# Reshaping a nanobody against a bacterial DUF1330 domain-containing protein

The target is a bacterial DUF1330 domain-containing protein: MPAYWVARSKINDPVEYKKYTDQVPGIIAKFGGKVLARGGRFEIMEGPDKFQRFVVIEFPTFEQGVACFRSPEYDAAAKFRRQNGVGEVETIMVDAGDATK

The starting nanobody, numbered sequentially rather than by an antibody scheme: EVQLVESGGGVVQPGGSLRLSCAASGFTVSDYFMYWYRQAAGIERELIAAIARNGKISYVDSVKGRFTISRDNSENTMYLQMNSLRAEDTGLYYCARELGAGDEYDDGGKDIWGQGTLVTVSS

Predicted starting complex, target first:
Amino acid sequence: MPAYWVARSKINDPVEYKKYTDQVPGIIAKFGGKVLARGGRFEIMEGPDKFQRFVVIEFPTFEQGVACFRSPEYDAAAKFRRQNGVGEVETIMVDAGDATK
Amino acid sequence: EVQLVESGGGVVQPGGSLRLSCAASGFTVSDYFMYWYRQAAGIERELIAAIARNGKISYVDSVKGRFTISRDNSENTMYLQMNSLRAEDTGLYYCARELGAGDEYDDGGKDIWGQGTLVTVSS
């Protein structure tokens, strides 16, 4: 069953943040991830009006998505966005399906 | 159709100034992160300046204080004002838009590029 990496970002230093985003596609692909949404049009329907980037990535399994996020490769890339207030990012991993049934 | 067209390049003496333009069509410049890159002969493209969707700007150290990125949403155009130019600033200058999901490249992150405009700084 697939899972979804869902993230939203406030980007304070776009030059430094780009050093992170340039590396991520290769890492995502290594773990079988497929980008469903990134960098396009969005509208905040309610909630905080501070985020400027929204990302949805599908992974073949929840475990592969978590392994990607916790990988040494991803951790190294993410230092560029985590340091010096470069970005403020909220990321979750969500399993597919409707668990309320 | 998404297009980016750079202009304003030319030949200038050291210490001179140039203003580059990046005219966009097929999208609104303020809806995307926009970038300026340069490429000297034999070297990979170098990111030099960026403007975020909310107008936040940053530069690499080599151009800080000399180059200014801006945009004019009414003209759907991004600019790069280059002052105090030096010989090492010579190269092709490209503007770029961050690639969104569902664009032509499904490899997950290549920017969309213009053709470039040549800047030559020589005495």
């Amino acid at each position: 069953m697939p899972a979804y990496w869902v993230a939203r970002s406030k980007i304070n230093d776009p030059v430094e943040y780009k050093k992170y985003t340039d590396q991520v596609p290769g890492i995502i692909a290594k773990f079988g991830g497929k980008v469903l949404a990134r960098g396009g049009r969005f509208e905040i329907m309610e909630g905080p009006d501070k985020f400027q980037r929204f990302v949805v990535i599908e992974f073949p399994t929840f475990e592969q998505g978590v392994a990607c996020f916790r990988s040494p490769e991803y951790d190294a890339a993410a230092k560029f966005r985590r340091q010096n207030g470069v970005g403020e990012v909220e990321t979750i991993m969500v399993d597919a399906g409707d668990a309320t049934k | 159709e998404v297009q980016l067209v750079e202009s304003g390049g030319g030949v200038v003496q050291p210490g001179g100034s140039l203003r580059l333009s990046c005219a966009a069509s097929g999208f609104t410049v303020s809806d995307y992160f926009m970038y300026w890159y340069r490429q000297a002969a034999g070297i990979e493209r170098e990111l030099i300046a960026a403007i975020a969707r909310n107008g936040k700007i940053s530069y690499v150290d080599s151009v800080k204080g000399r180059f200014t990125i801006s945009r004019d949403n009414s003209e759907n155009t991004m600019y790069l004002q280059m002052n105090s130019l030096r010989a090492e600033d010579t190269g092709l200058y490209y503007c770029a838009r961050e690639l969104g999901a569902g664009d032509e490249y499904d490899d997950g992150g290549k920017d969309i590029w213009g053709q470039g405009t040549l800047v030559t700084v020589s005495s």

All structures and binding effects here come from computation, not experiment.

## 1. Positions 33 and 35

What happens with lysine in place of Phe33 and aspartate in place of Tyr35? In the binder's CDR1, Phe33 rests against target Ile11 and Pro14, and Tyr35 against target Lys18.

The design scores far below the start, which remains the parent sequence, the best so far and the base for further substitutions. No reliable binding arrangement emerges. Exchanging two rings for charges probably disrupts packing, but neither substitution can be blamed alone.

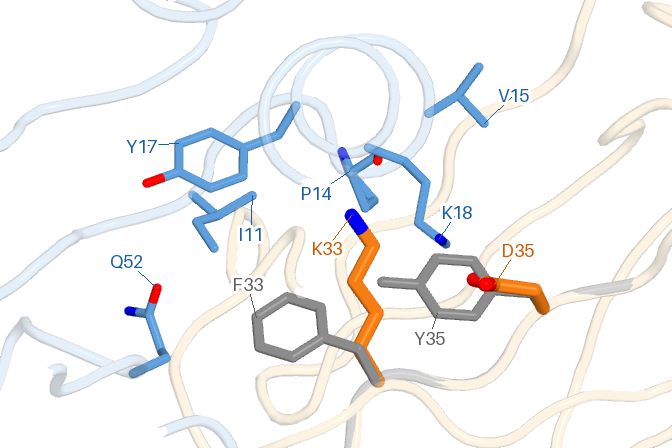
Lysine and aspartate (orange) in place of Phe33 and Tyr35 (gray), overlaid on the earlier pose near target Ile11, Pro14 and Lys18 (blue). The close-ups each come from a single predicted structure, whose polar contacts are dashed; the description keeps to bonds found in a majority of the models.

## 2. Position 53

In CDR2, binder Arg53 hydrogen-bonds to the target's Gly40 backbone and leans on its Phe42. How does glutamine in place of Arg53 fare?

It is predicted to improve binding and enters the parent sequence. Glutamine only grazes that loop, while binder Ala101 gains contact with target Val35. Removing a positive charge near the target's own Arg53 may be what helps.

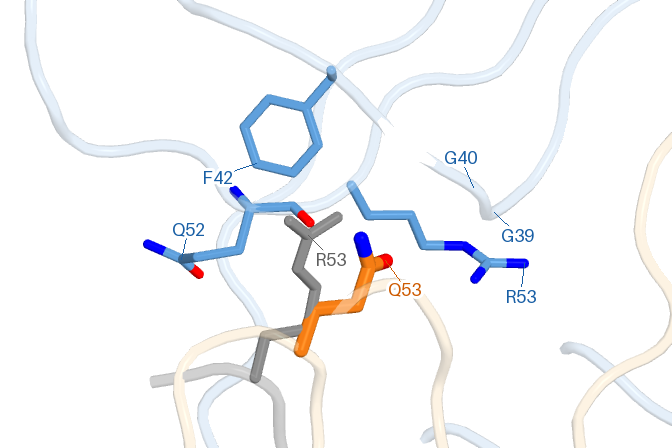
Glutamine in place of binder Arg53, with target Gly40, Phe42, Gln52 and Arg53.

## 3. Position 31

Binder Asp31 lies against target Gly40 and Arg41, sharing a backbone hydrogen bond with the glycine. What does glutamate in place of Asp31 do?

The design scores about level, and Asp31 stays. Glutamate makes the same contacts, though binder Phe33 leaves target Pro14. With charge preserved, a backbone bond presumably cares little about side-chain length.

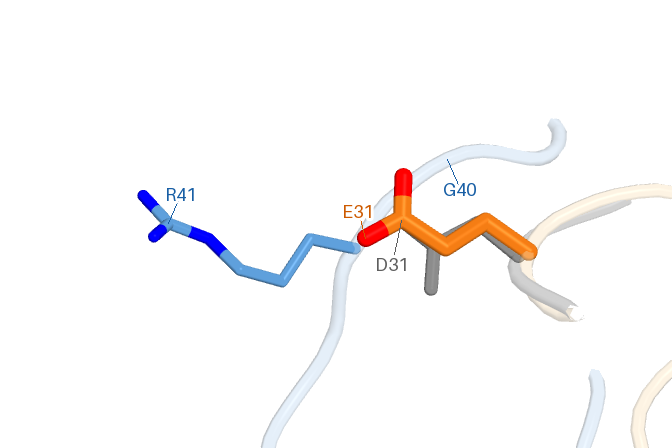
Glutamate in place of Asp31, with target Gly40 and Arg41.

## 4. Positions 56 and 99

What about alanine in place of Lys56, together with isoleucine in place of Leu99? Lys56 touches target Asn12, and the backbone of Leu99, in CDR3, hydrogen-bonds to target Arg38.

The pair comes out ahead in the prediction and is kept. Both contacts persist, while binder Phe33 now reaches target Tyr17 and binder Ala52 reaches target Ile11. Closer seating or less positive charge could explain the gain, which cannot be assigned to either substitution.

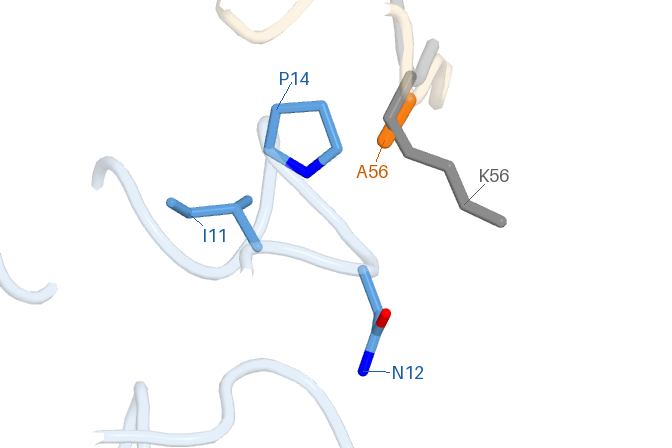
Alanine in place of Lys56, with target Ile11, Asn12 and Pro14.

## 5. Position 33

Binder Phe33 now touches target Ile11, Pro14, Tyr17 and Arg53. What would you expect from glutamate in place of Phe33?

This design scores above the parent sequence and replaces it. Glutamate retains only the Ile11 contact, so packing does not explain the result. Its negative charge plausibly suits a site near target Arg53 and Lys18, even without a salt bridge.

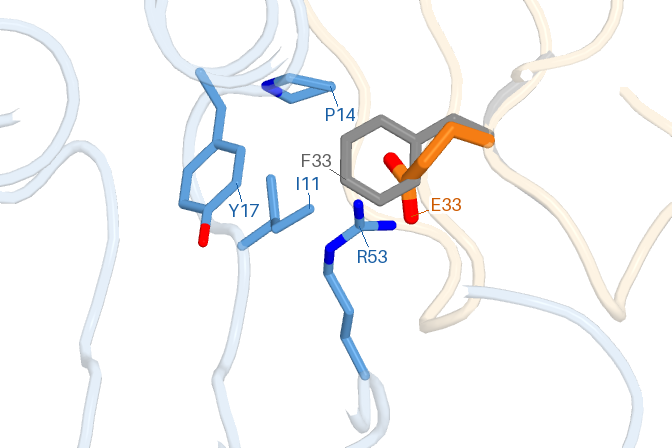
Glutamate in place of Phe33, with target Ile11, Pro14, Tyr17 and Arg53.

## 6. Positions 56 and 99

Binder Ala56 meets target Asn12, and the binder's Ile99 backbone bonds to target Arg38. How do tyrosine in place of Ala56 and tryptophan in place of Ile99 compare?

Together they are predicted to impair binding and are dropped. The old contacts survive, tyrosine hydrogen-bonds to target Lys10, and tryptophan lies against target Val35 and Arg38. However, hydrogen bonds from binder Tyr37 to target Lys18 and from binder Asn54 to the target's Ile11 backbone disappear. One or both rings may be displacing the binder.

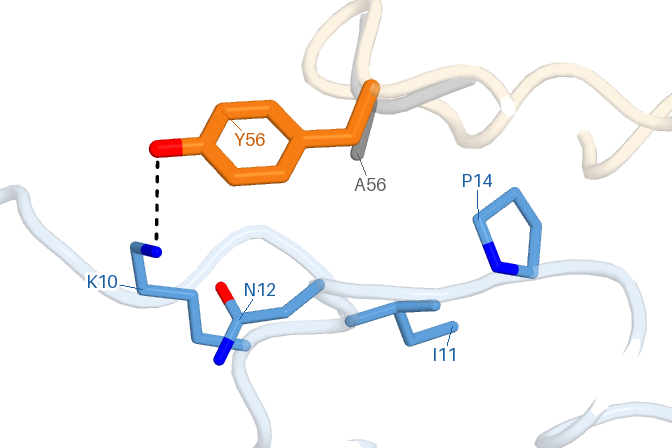
Tyrosine in place of Ala56, with target Lys10 and Asn12.

## 7. Position 57

Binder Ile57 only brushes target Pro14. Does threonine in place of Ile57 matter?

The prediction hardly moves, and the parent sequence stands. Threonine brushes the same proline, probably too lightly for its polarity to count.

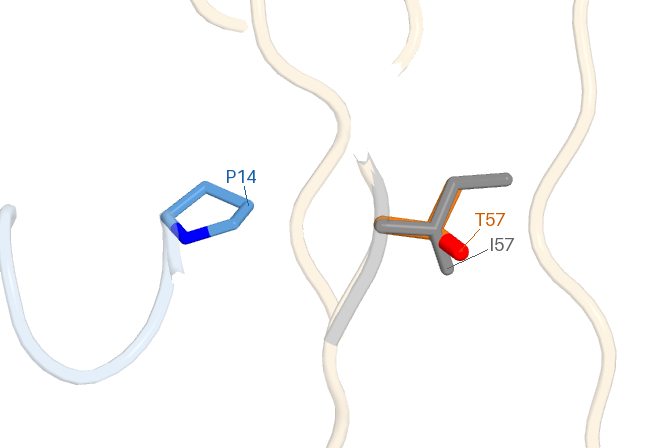
Threonine in place of Ile57, with target Pro14.

## 8. Positions 100 and 101

What follows from glutamate in place of Gly100 and aspartate in place of Ala101? The glycine skims target Arg38, while the alanine sits against the target strand at Val35, Leu36 and Ala37.

The design comes out behind in the prediction and is set aside. Glutamate gains a backbone hydrogen bond with target Arg38 and touches Gly40, but aspartate scarcely meets the strand. Binder Asp31 and Tyr32 also lose target Gly40 and Gly39, respectively. A charge may suit that nonpolar patch poorly, although the two effects are not separated.

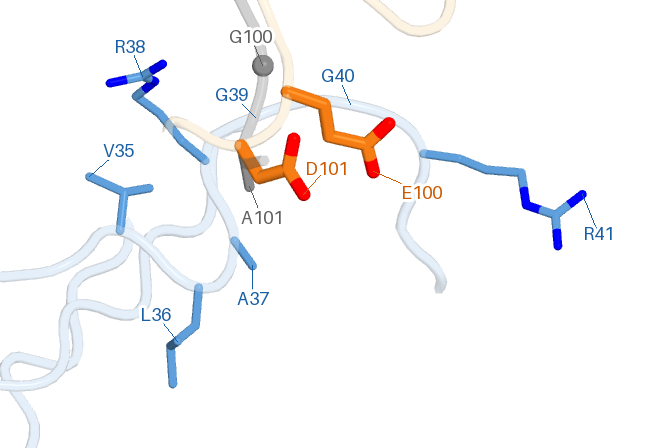
Glutamate and aspartate in place of Gly100 and Ala101, with target Val35 through Arg41.

## 9. Position 57

Given the faint contact between binder Ile57 and target Pro14, what should valine in place of Ile57 do?

It is predicted to be harmless but no help, so isoleucine stays. Valine just reaches target Asn12 and Pro14, suggesting that the missing carbon contributes little.

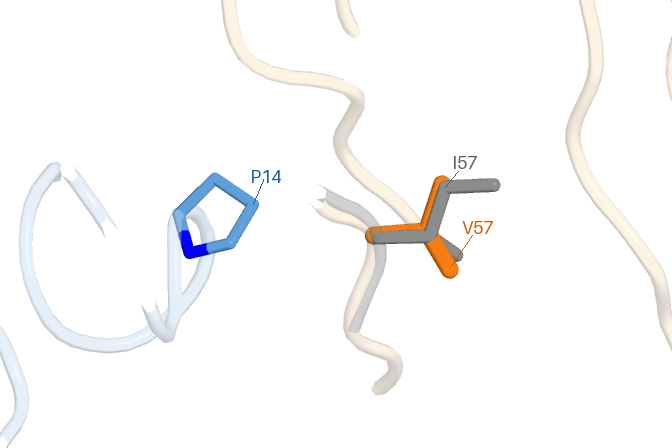
Valine in place of Ile57, with target Pro14.

## 10. Position 54

Binder Asn54 hydrogen-bonds to the target's Ile11 backbone and rests on its Gln52. Which way does glycine in place of Asn54 move the prediction?

The substitution is predicted to be helpful and is carried forward. Only a light touch on target Gln52 remains, and binder Tyr32 loses target Gly39. The contacts do not account for the gain; perhaps glycine lets CDR2 turn with less strain.

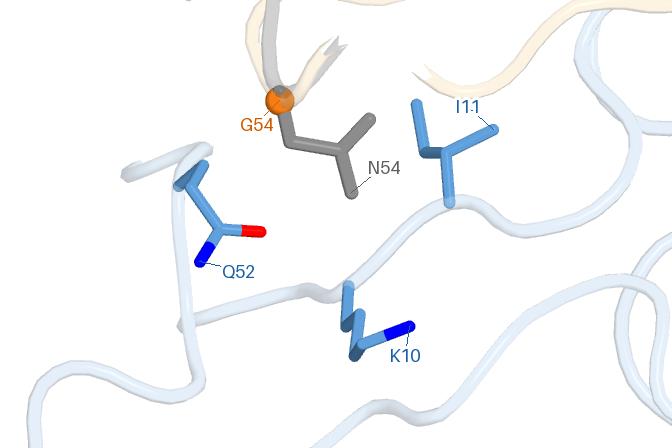
Glycine in place of Asn54, with target Lys10, Ile11 and Gln52.

## 11. Position 58

Binder Ser58 nestles against target Asp13, Pro14 and Val15, hydrogen-bonding to Asp13 and the Val15 backbone. What comes of glycine in place of Ser58?

The design roughly ties with the parent sequence, which is retained. Glycine only skims target Pro14 and Val15. Binder Ala50 loses target Val15, and binder Gln53 loses a bond it has by now formed to the target's Gly40 backbone. Serine's hydrogen bonds apparently bring little net benefit.

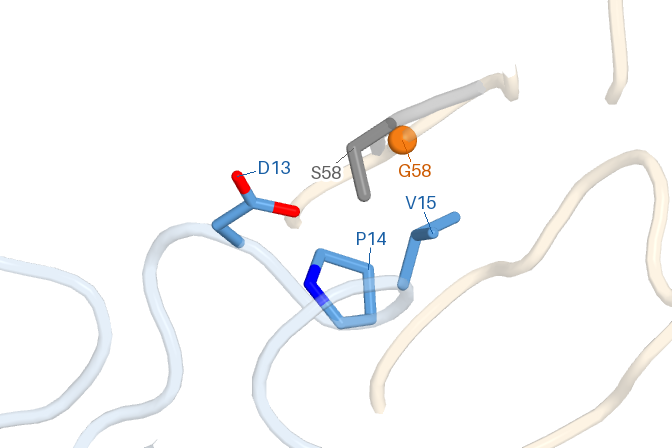
Glycine in place of Ser58, with target Asp13, Pro14 and Val15.

## 12. Position 58

And valine in place of Ser58, the same serine that meets target Asp13, Pro14 and Val15?

This design scores far below the parent sequence and is discarded. It has no dependable modelled pose. Since glycine is tolerated, crowding by a branched, nonpolar side chain is a likelier cause than lost hydrogen bonds.

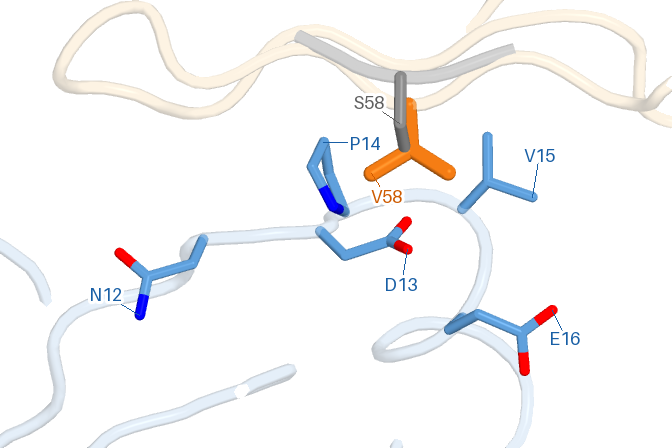
Valine in place of Ser58, overlaid on the earlier pose near target Asp13, Pro14 and Val15.

## 13. Position 33

Binder Glu33 rests against target Ile11. What does reversing its charge do, with arginine in place of Glu33?

It is predicted to be harmful, and glutamate stays. Arginine touches target Ile11, Pro14 and Thr21 and hydrogen-bonds to the threonine, but sits close to target Arg53. Binder Gln53 also trades its bond to target Gly40 for contact with target Gln52. Repulsion between the arginines probably outweighs the added contacts.

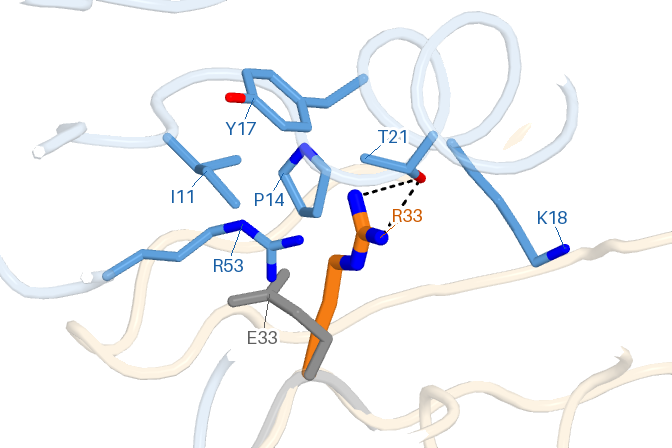
Arginine in place of Glu33, with target Ile11, Pro14, Thr21 and Arg53.

## 14. Position 99

Binder Ile99 holds target Arg38 through a backbone hydrogen bond. How does tryptophan in place of Ile99 behave on its own?

Predicted binding is essentially unchanged, and isoleucine remains. The ring meets target Val35 and Arg38, and binder Glu98 forms a salt bridge with that arginine. These gains may offset losing the backbone bond and binder Tyr37's bond to target Lys18. The setback in design 6 thus seems to involve Tyr56, alone or in combination, though the parent sequence has since changed.

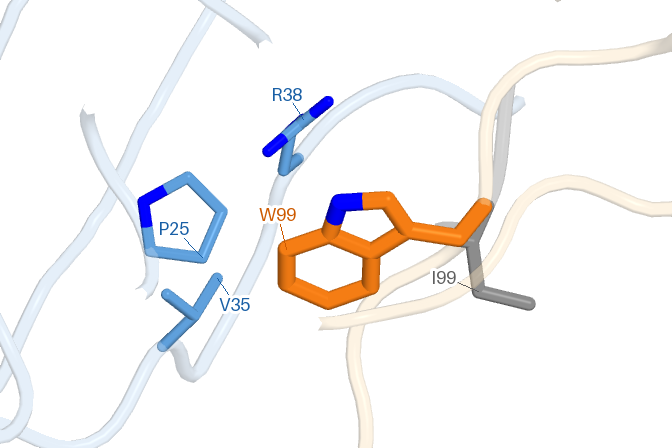
Tryptophan in place of Ile99, with target Pro25, Val35 and Arg38.

## 15. Position 50

Binder Ala50 faces the nonpolar Pro14 and Val15 of a target helix. How does that surface receive isoleucine in place of Ala50?

The design comes out far behind in the prediction and is not kept. Isoleucine touches both residues and target Lys18, but binder Tyr37 loses its packing against that lysine, and binder Ala52 leaves target Ile11 and Pro14. The extra bulk likely props the surfaces apart.

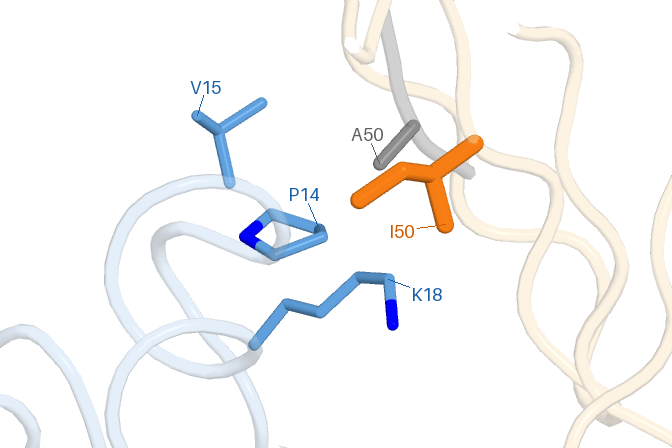
Isoleucine in place of Ala50, with target Pro14, Val15 and Lys18.

## 16. Position 35

Binder Tyr35 lies along target Lys18. What changes with glutamine in place of Tyr35?

It is predicted to impair binding severely, so tyrosine stays. Glutamine hardly reaches the lysine, and binder Asp31 loses its hold on target Gly40 and Arg41. The ring may both support Lys18 and position CDR1, and its loss could also contribute to the result of design 1.

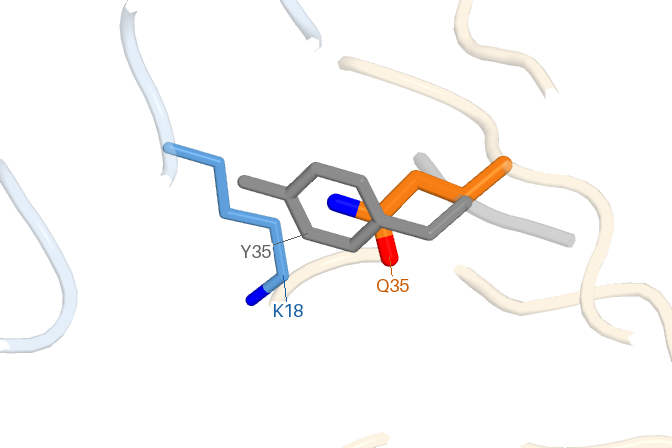
Glutamine in place of Tyr35, with target Lys18.

## 17. Position 57

Binder Ile57 still makes only glancing contact with target Pro14. What does a ring do here, with tyrosine in place of Ile57?

The design scores about the same as the parent sequence and is not adopted. Tyrosine grazes target Asn12 and Pro14, and binder Gln53 gains contact with target Arg53. As with threonine and valine, the side chain probably lies mostly outside the interface.

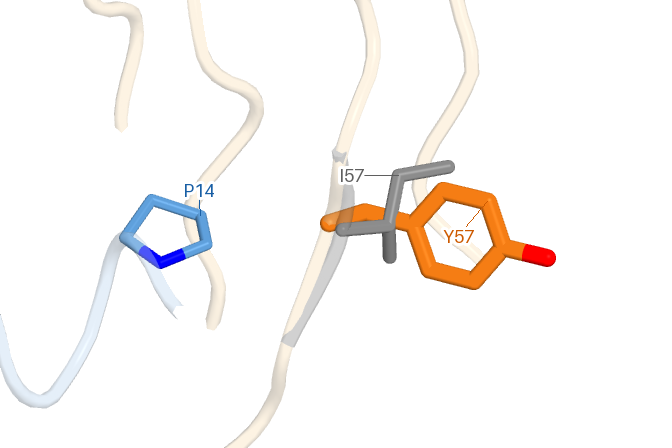
Tyrosine in place of Ile57, with target Pro14.

## What this target wants

The best design overall is design 10: EVQLVESGGGVVQPGGSLRLSCAASGFTVSDYEMYWYRQAAGIERELIAAIAQGGAISYVDSVKGRFTISRDNSENTMYLQMNSLRAEDTGLYYCAREIGAGDEYDDGGKDIWGQGTLVTVSS

It carries Glu33, Gln53, Gly54, Ala56 and Ile99, scores far above the start, and has a confidently predicted interface.

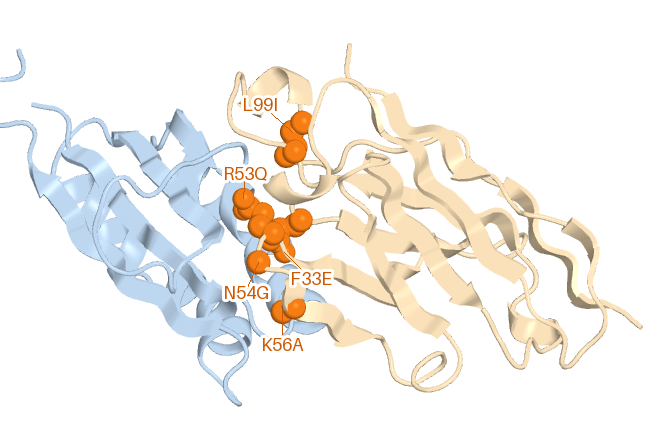
The final complex, with the target pale blue, the binder pale orange and side chains that differ from the start as orange spheres.

The predictions favor a binder that surrounds target Lys18 with its Tyr35, Tyr37 and Leu47 and a salt bridge from Asp111. Against the target's Ile11 to Val15 stretch, they favor small residues: alanine at binder positions 50, 52 and 56, and serine or glycine at 58. Along target Val35 to Arg41, binder Asp31, Ile99 and Gly100 supply backbone hydrogen bonds, and Ala101 supplies a small nonpolar contact.

Near target Arg53, which pairs with binder Glu98, the predictions prefer glutamate at binder position 33, neutral glutamine at 53 and glycine at 54. Position 57 accepts every side chain tried. They disfavor positive charge at 33, branched bulk at 50 or 58, loss of the ring at 35, paired large aromatics at 56 and 99, and paired acids at 100 and 101.